# Nanobody swaps against a Burkholderiales acyl-CoA thioesterase

The surface this nanobody covers is a helix near the C-terminus of a Burkholderiales acyl-CoA thioesterase, together with neighboring loops. All structures and binding effects described here are computed predictions rather than measurements.

Target sequence: MHHTSTHKTVFFQTCAAGRKHRQHVQSAATVSKGAHLNWDYPHAHTLPVTPEAGDIDGLQHTNNAVYVRWCEHIAWHHSATLGLDLDDYRRLDRAMAIRRGEYDYLLPTRAGEALTLATWLCASDGRSSMERRFQLIRDSDGATVVRARWELICIELSSGRARRLPPEFLAVYEPAIVAARQPVQA

Starting nanobody: QVQLQESGGGLVQPGGSLRLSCAASGFTFSDNNMYWVRQAPEKGLEWVSTIMSDDGKTYYKDSVKGRFTVSRDNAKNTLYLQMNSLKPEDAAQYYCATLIRKKGSRSYRGQGTQVTVSS

Residues are numbered sequentially along each chain, not by an antibody scheme. Each trial is compared with the parent, the best design so far.

## R101→K and S107→L

What happens when CDR3 trades an arginine for lysine and a serine for leucine?

The pair is predicted to be very damaging, and no reliable pose emerges. In the parent, R101 forms a salt bridge with target E174, while R101 and S107 hydrogen-bond to the target backbone at D125 and I177, respectively. Disturbing either anchor could be responsible.

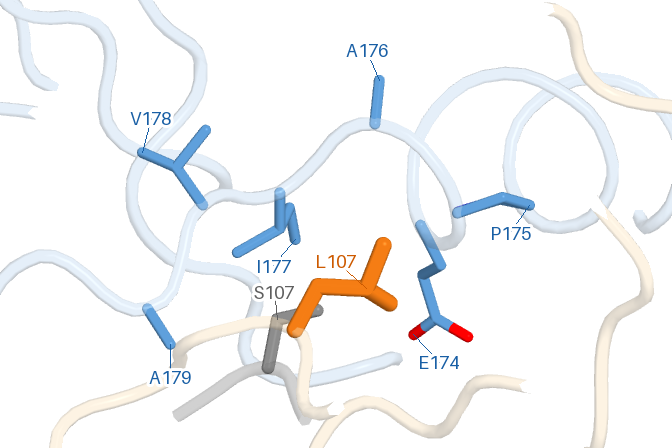
S107→L laid onto the parent's pose near target E174 to A179, with the old side chain gray, the new one orange and target residues blue. Each close-up shows one of several predicted models, with close polar atoms joined by dashes; the text follows the consensus of the predictions, so the two can differ.

## Y59→M

How does methionine compare with this CDR2 tyrosine?

Predicted affinity is lower. Both touch target P167 and A171, but the pose shifts and binder N33 loses its hydrogen bond to target E174. A rigid ring may steady this edge better than a flexible chain.

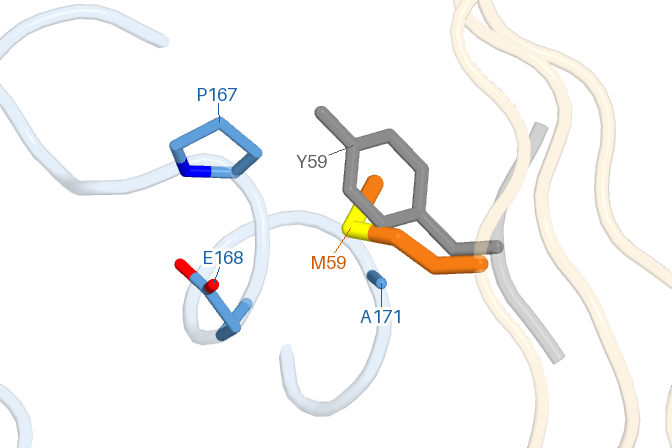
Y59→M beside target P167, E168 and A171.

## Y35→H

What does a smaller ring do at this CDR1 position?

The variant is predicted to bind more tightly and becomes the parent. Histidine keeps tyrosine's hydrogen bond to target E174 and its packing against E174 and P175, and adds contact with A171. The compact polar ring seems to fit the helix more closely.

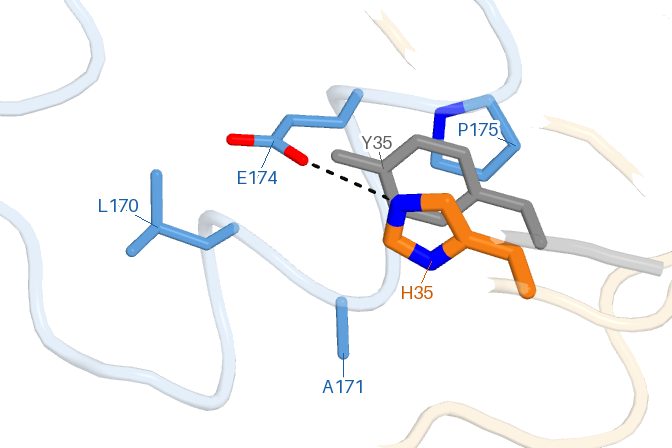
Y35→H among target L170, A171, E174 and P175.

## N33→E and L99→D

What if CDR1 and CDR3 each gain an acid?

This is expected to be a far weaker binder, with no dependable pose. The parent's N33 hydrogen-bonds to target E174, and its L99 rests against target E174 and I177. The swaps would put two negative charges beside that glutamate, so repulsion is a likely cause.

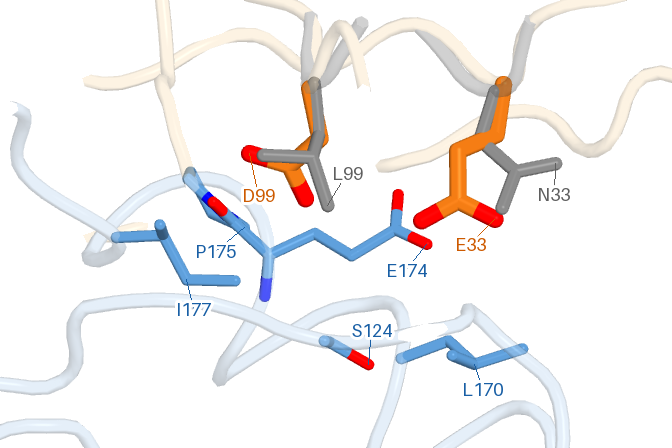
L99→D and N33→E laid onto the parent's pose near target E174 and I177.

## S105→V and S107→K

How do valine and lysine fare in place of two CDR3 serines?

Predicted affinity is much lower, and the binder's placement becomes uncertain. The parent's S105 touches target A123 and hydrogen-bonds to the backbone of S124, while its S107 lies against target I177. Larger side chains may crowd either spot.

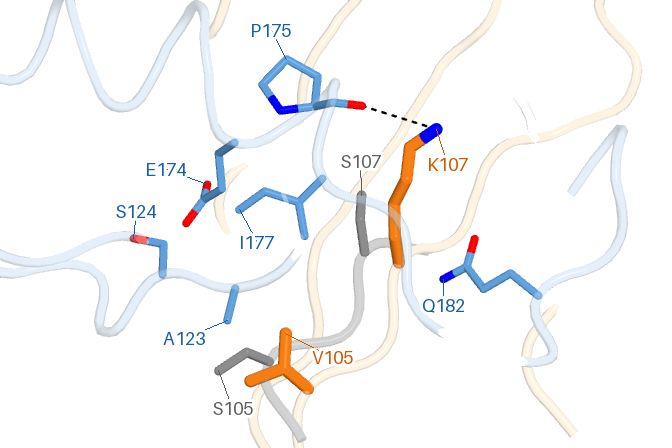
S107→K and S105→V near target A123, S124 and I177.

## N33→R and R106→E

What comes of an arginine in CDR1 and a charge reversal in CDR3?

The swaps are predicted to be tolerated, with no clear gain, so the parent stays. R33 forms a salt bridge with target E174 and a hydrogen bond to the backbone of G126. However, the pose shifts, binder R101 loses its own bridge to E174, and E106 gives up arginine's contact with target A179. Gains and losses may cancel.

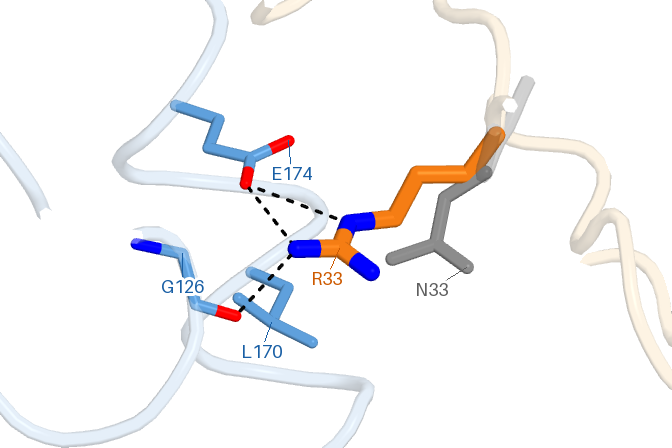
N33→R with target G126, L170 and E174.

## H35→I

What if the CDR1 histidine becomes isoleucine?

The design is predicted to bind far more weakly and cannot be placed with confidence. Isoleucine cannot reproduce histidine's hydrogen bond to target E174, and its branched shape may sit poorly against A171 and P175.

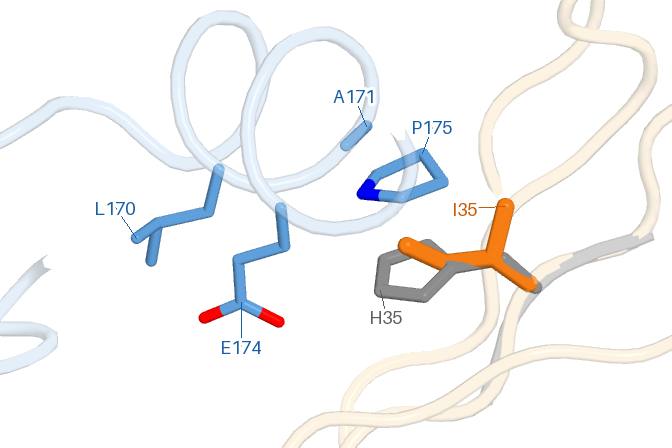
H35→I laid onto the parent's pose by target A171, E174 and P175.

## N32→H and S105→A

How does the binder respond to histidine in CDR1 and alanine in CDR3?

Predicted affinity is much higher, and both swaps carry forward. Position 32 makes no lasting target contact before or after, and A105 only grazes target S124 and I177, losing serine's hydrogen bond. These local contacts do not explain the gain, and neither swap can be credited alone. New contacts elsewhere may contribute: binder H35 bonds to the backbone of target A171, and framework L45 and W47 engage target L82.

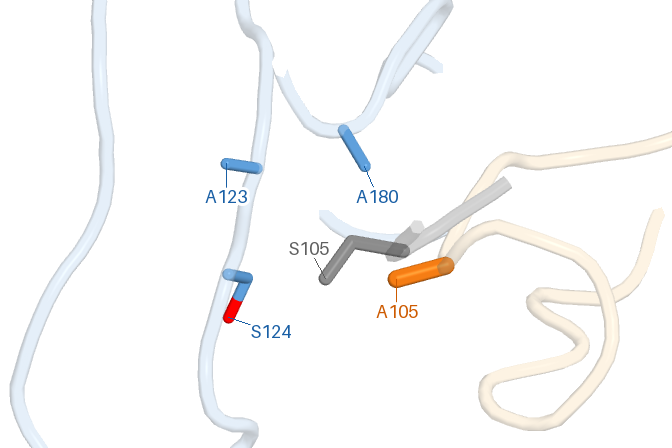
S105→A near target A123, S124 and A180.

## H35→Y

What does restoring the CDR1 tyrosine do in this parent?

The reversal is predicted to be highly damaging. Tyrosine still bonds to target E174 but loses histidine's contacts with A171. The pose shifts, and framework contacts with target L82 and P175 are lost, suggesting that the larger ring prevents close seating.

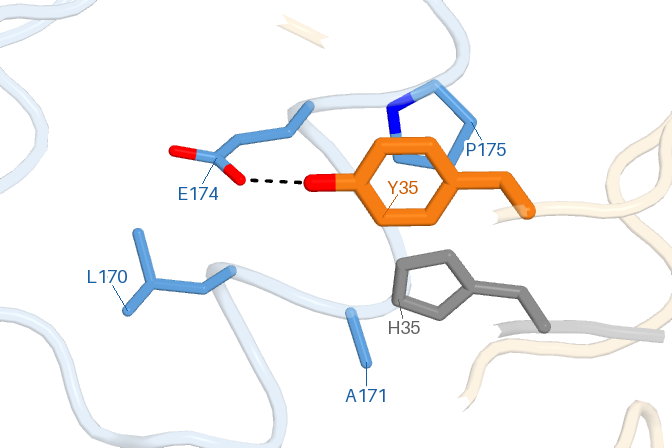
H35→Y beside target A171, E174 and P175.

## T58→K and L99→F

What follows from lysine in CDR2 and phenylalanine in CDR3?

Together they are predicted to be advantageous, and both join the parent. Neither residue at 58 contacts the target steadily, while F99 lies against target E174 and I177, as leucine did. Its broader nonpolar face may cover that patch better, though the trial does not separate the swaps.

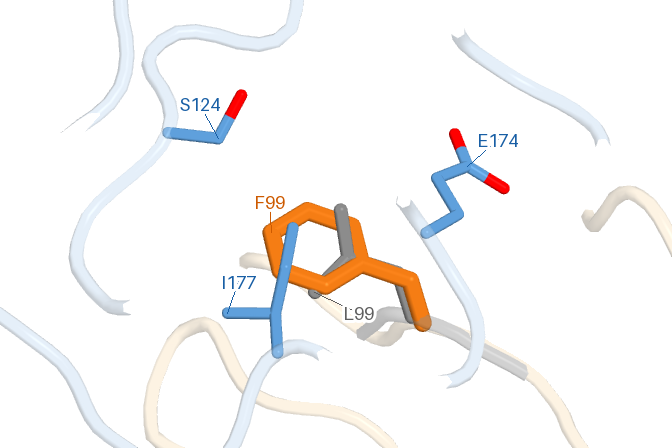
L99→F with target S124, E174 and I177.

## R106→W

How does tryptophan compare with this CDR3 arginine?

The variant is expected to be a weaker binder. Both side chains rest on target V178 and A179, but neighboring binder S107 exchanges a hydrogen bond to the backbone of target I177 for simple packing. The bulky ring may nudge the loop out of register.

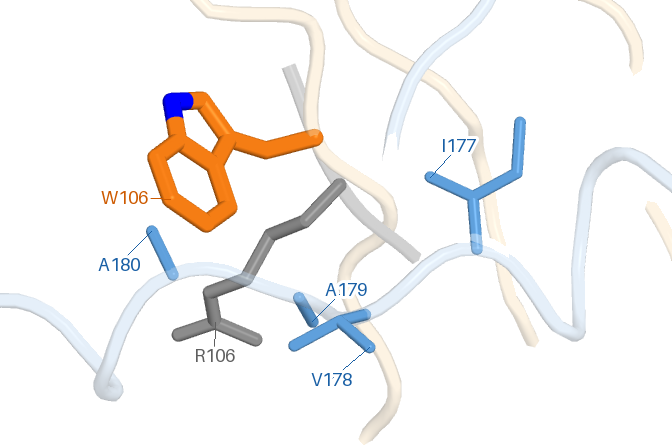
R106→W along target I177 to A180.

## Y59→L and F99→H

What happens with leucine in CDR2 and histidine in CDR3?

The design is predicted to bind much more weakly. L59 still touches target P167 and E168, and H99 still touches target E174 and I177. The cost may lie elsewhere, as binder T50 and R101 lose hydrogen bonds to the target backbone and binder L45 leaves target L82.

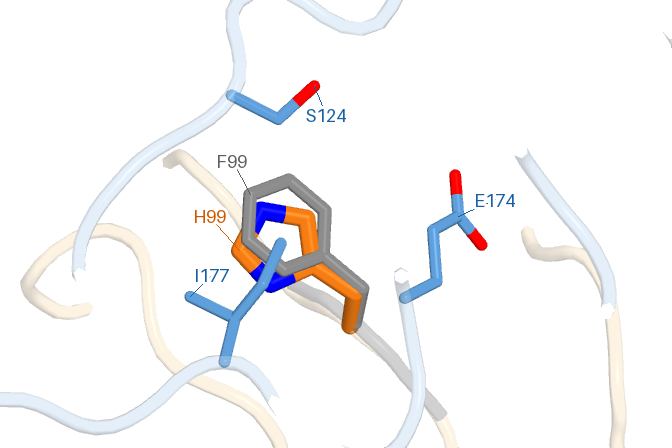
F99→H near target S124, E174 and I177, with the parent laid onto the new pose.

## F99→H

And what does that CDR3 histidine do alone?

Predicted affinity is again far lower, so this swap could account for the previous result. H99 gains a hydrogen bond to the backbone of target S124, but the pose moves, parting binder H35 from target A171 and binder L45 from target L82. A polar ring here may favor a poorer overall fit.

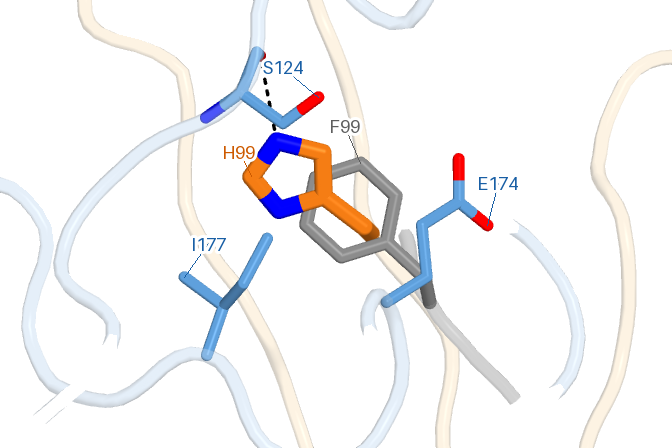
F99→H beside target S124, E174 and I177.

## F99→N and R101→K

How do asparagine and lysine fare together in CDR3?

They are predicted to be severely damaging, leaving no trustworthy pose. Asparagine offers little nonpolar surface to target E174 and I177, and lysine may not reproduce arginine's hydrogen bonds to the target backbone at S124 and D125. Either loss could matter.

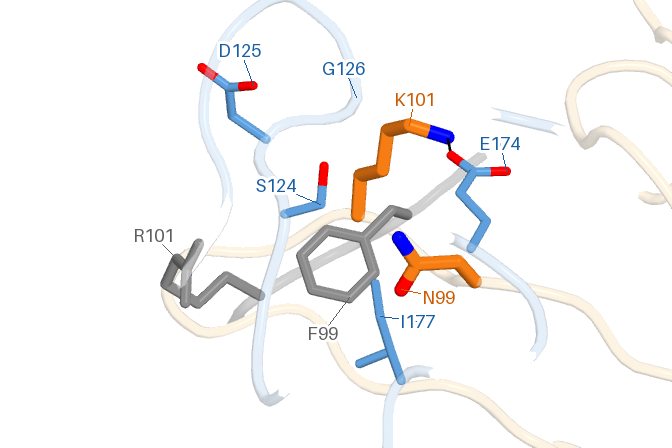
F99→N and R101→K near target S124, D125, E174 and I177.

## H35→G

What if this CDR1 side chain is removed altogether?

A far weaker binder is expected. Glycine keeps none of histidine's contacts with target A171, E174 and P175, and binder N33, L45 and R101 also lose contacts. Histidine appears to support the interface beyond its immediate neighbors.

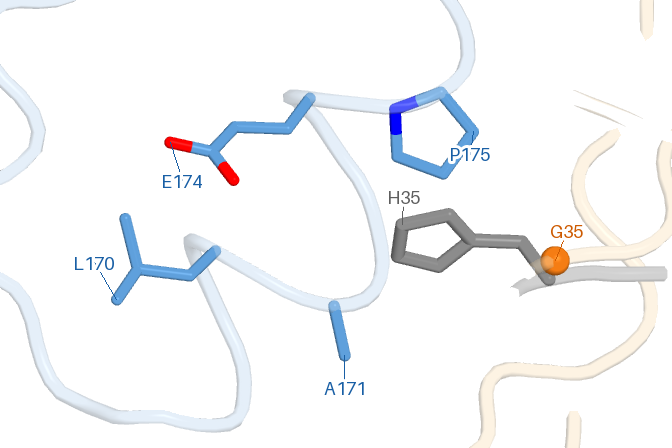
H35→G facing target A171, E174 and P175.

## F99→Y and R101→E

What do an added hydroxyl and a reversed charge do in CDR3?

Predicted affinity is much lower. Y99 retains the ring's packing and bonds to the backbone of target S124, but E101 loses arginine's hydrogen bonds and scarcely reaches target D125. An acid is probably unwelcome near target D125 and E174, although the hydroxyl may share the blame.

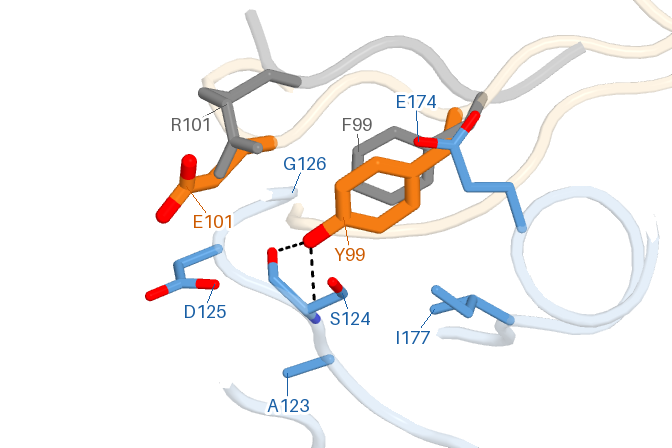
F99→Y and R101→E with target S124, D125, E174 and I177.

## R101→H and A105→V

How does CDR3 respond to histidine and valine?

The variant is predicted to bind far more weakly, with no settled pose. Histidine may be too short to reach the target backbone at S124 and D125, and valine may crowd a spot where alanine just brushes target I177.

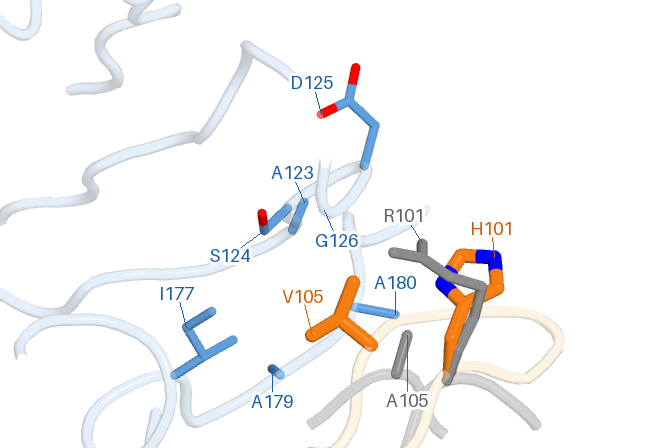
A105→V and R101→H laid onto the parent's pose near target S124, D125 and I177.

## T50→Y and R106→L

What comes of tyrosine in CDR2 and leucine in CDR3?

The pair is predicted to be very damaging. Y50 spreads over target P167, L170 and A171 but loses threonine's hydrogen bond to the A171 backbone. L106 keeps contact with target A179 but not V178. Binder N33 and H35 each lose a contact with target E174, suggesting that the large ring disturbs their seating.

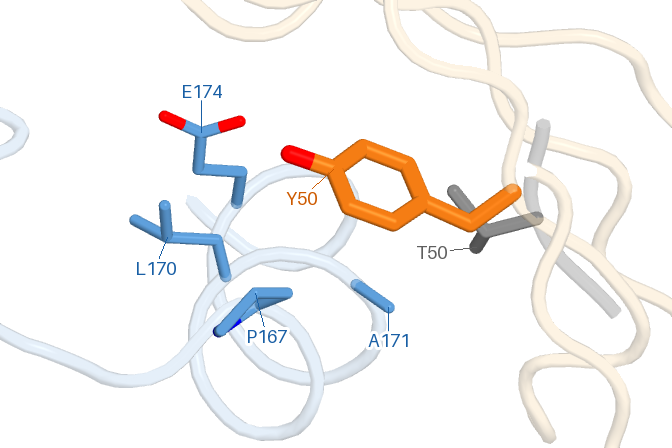
T50→Y against target P167, L170, A171 and E174.

## The design with N32→H, Y35→H, T58→K, L99→F and S105→A

The best design carries these five swaps and is predicted to bind far more tightly than the starting nanobody, with a confidently modelled interface.

Final sequence: QVQLQESGGGLVQPGGSLRLSCAASGFTFSDHNMHWVRQAPEKGLEWVSTIMSDDGKKYYKDSVKGRFTVSRDNAKNTLYLQMNSLKPEDAAQYYCATFIRKKGARSYRGQGTQVTVSS

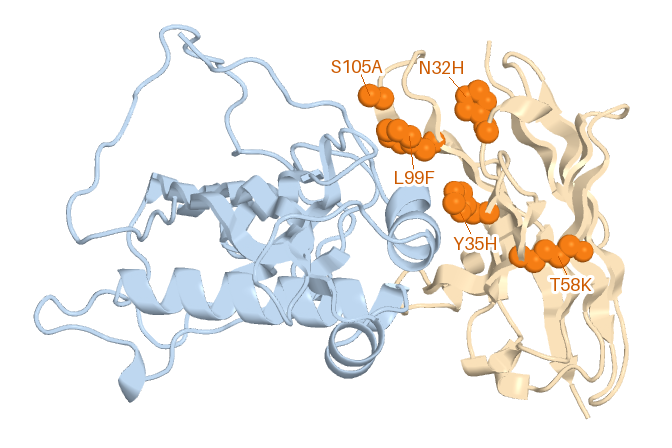
The final complex, with the target pale blue, the binder pale orange and side chains that differ from the start as orange spheres.

What does this target want from a binder?

The predictions favor compact polar side chains against the target helix at A171 and E174. Histidine at binder position 35 is the clearest case, outperforming tyrosine, isoleucine and glycine, while N33 and T50 supply further hydrogen bonds. Around this center they favor aromatic packing, with binder Y59 on target P167 and a nonpolar F99 on target E174 and I177.

Along the target's loops, the favored binder uses R101 and S107 to bond to exposed backbone, keeps arginine at 106 and stays small at 105. The evidence for 101, 105 and 107 comes only from paired swaps. Framework L45 and W47 extend the interface to target L82.

The predictions argue against acids near target E174 and D125, polar residues at binder position 99, and probably extra bulk at 50, 105 and 107. A new hydrogen bond or contact tends not to pay when it unseats those already in place.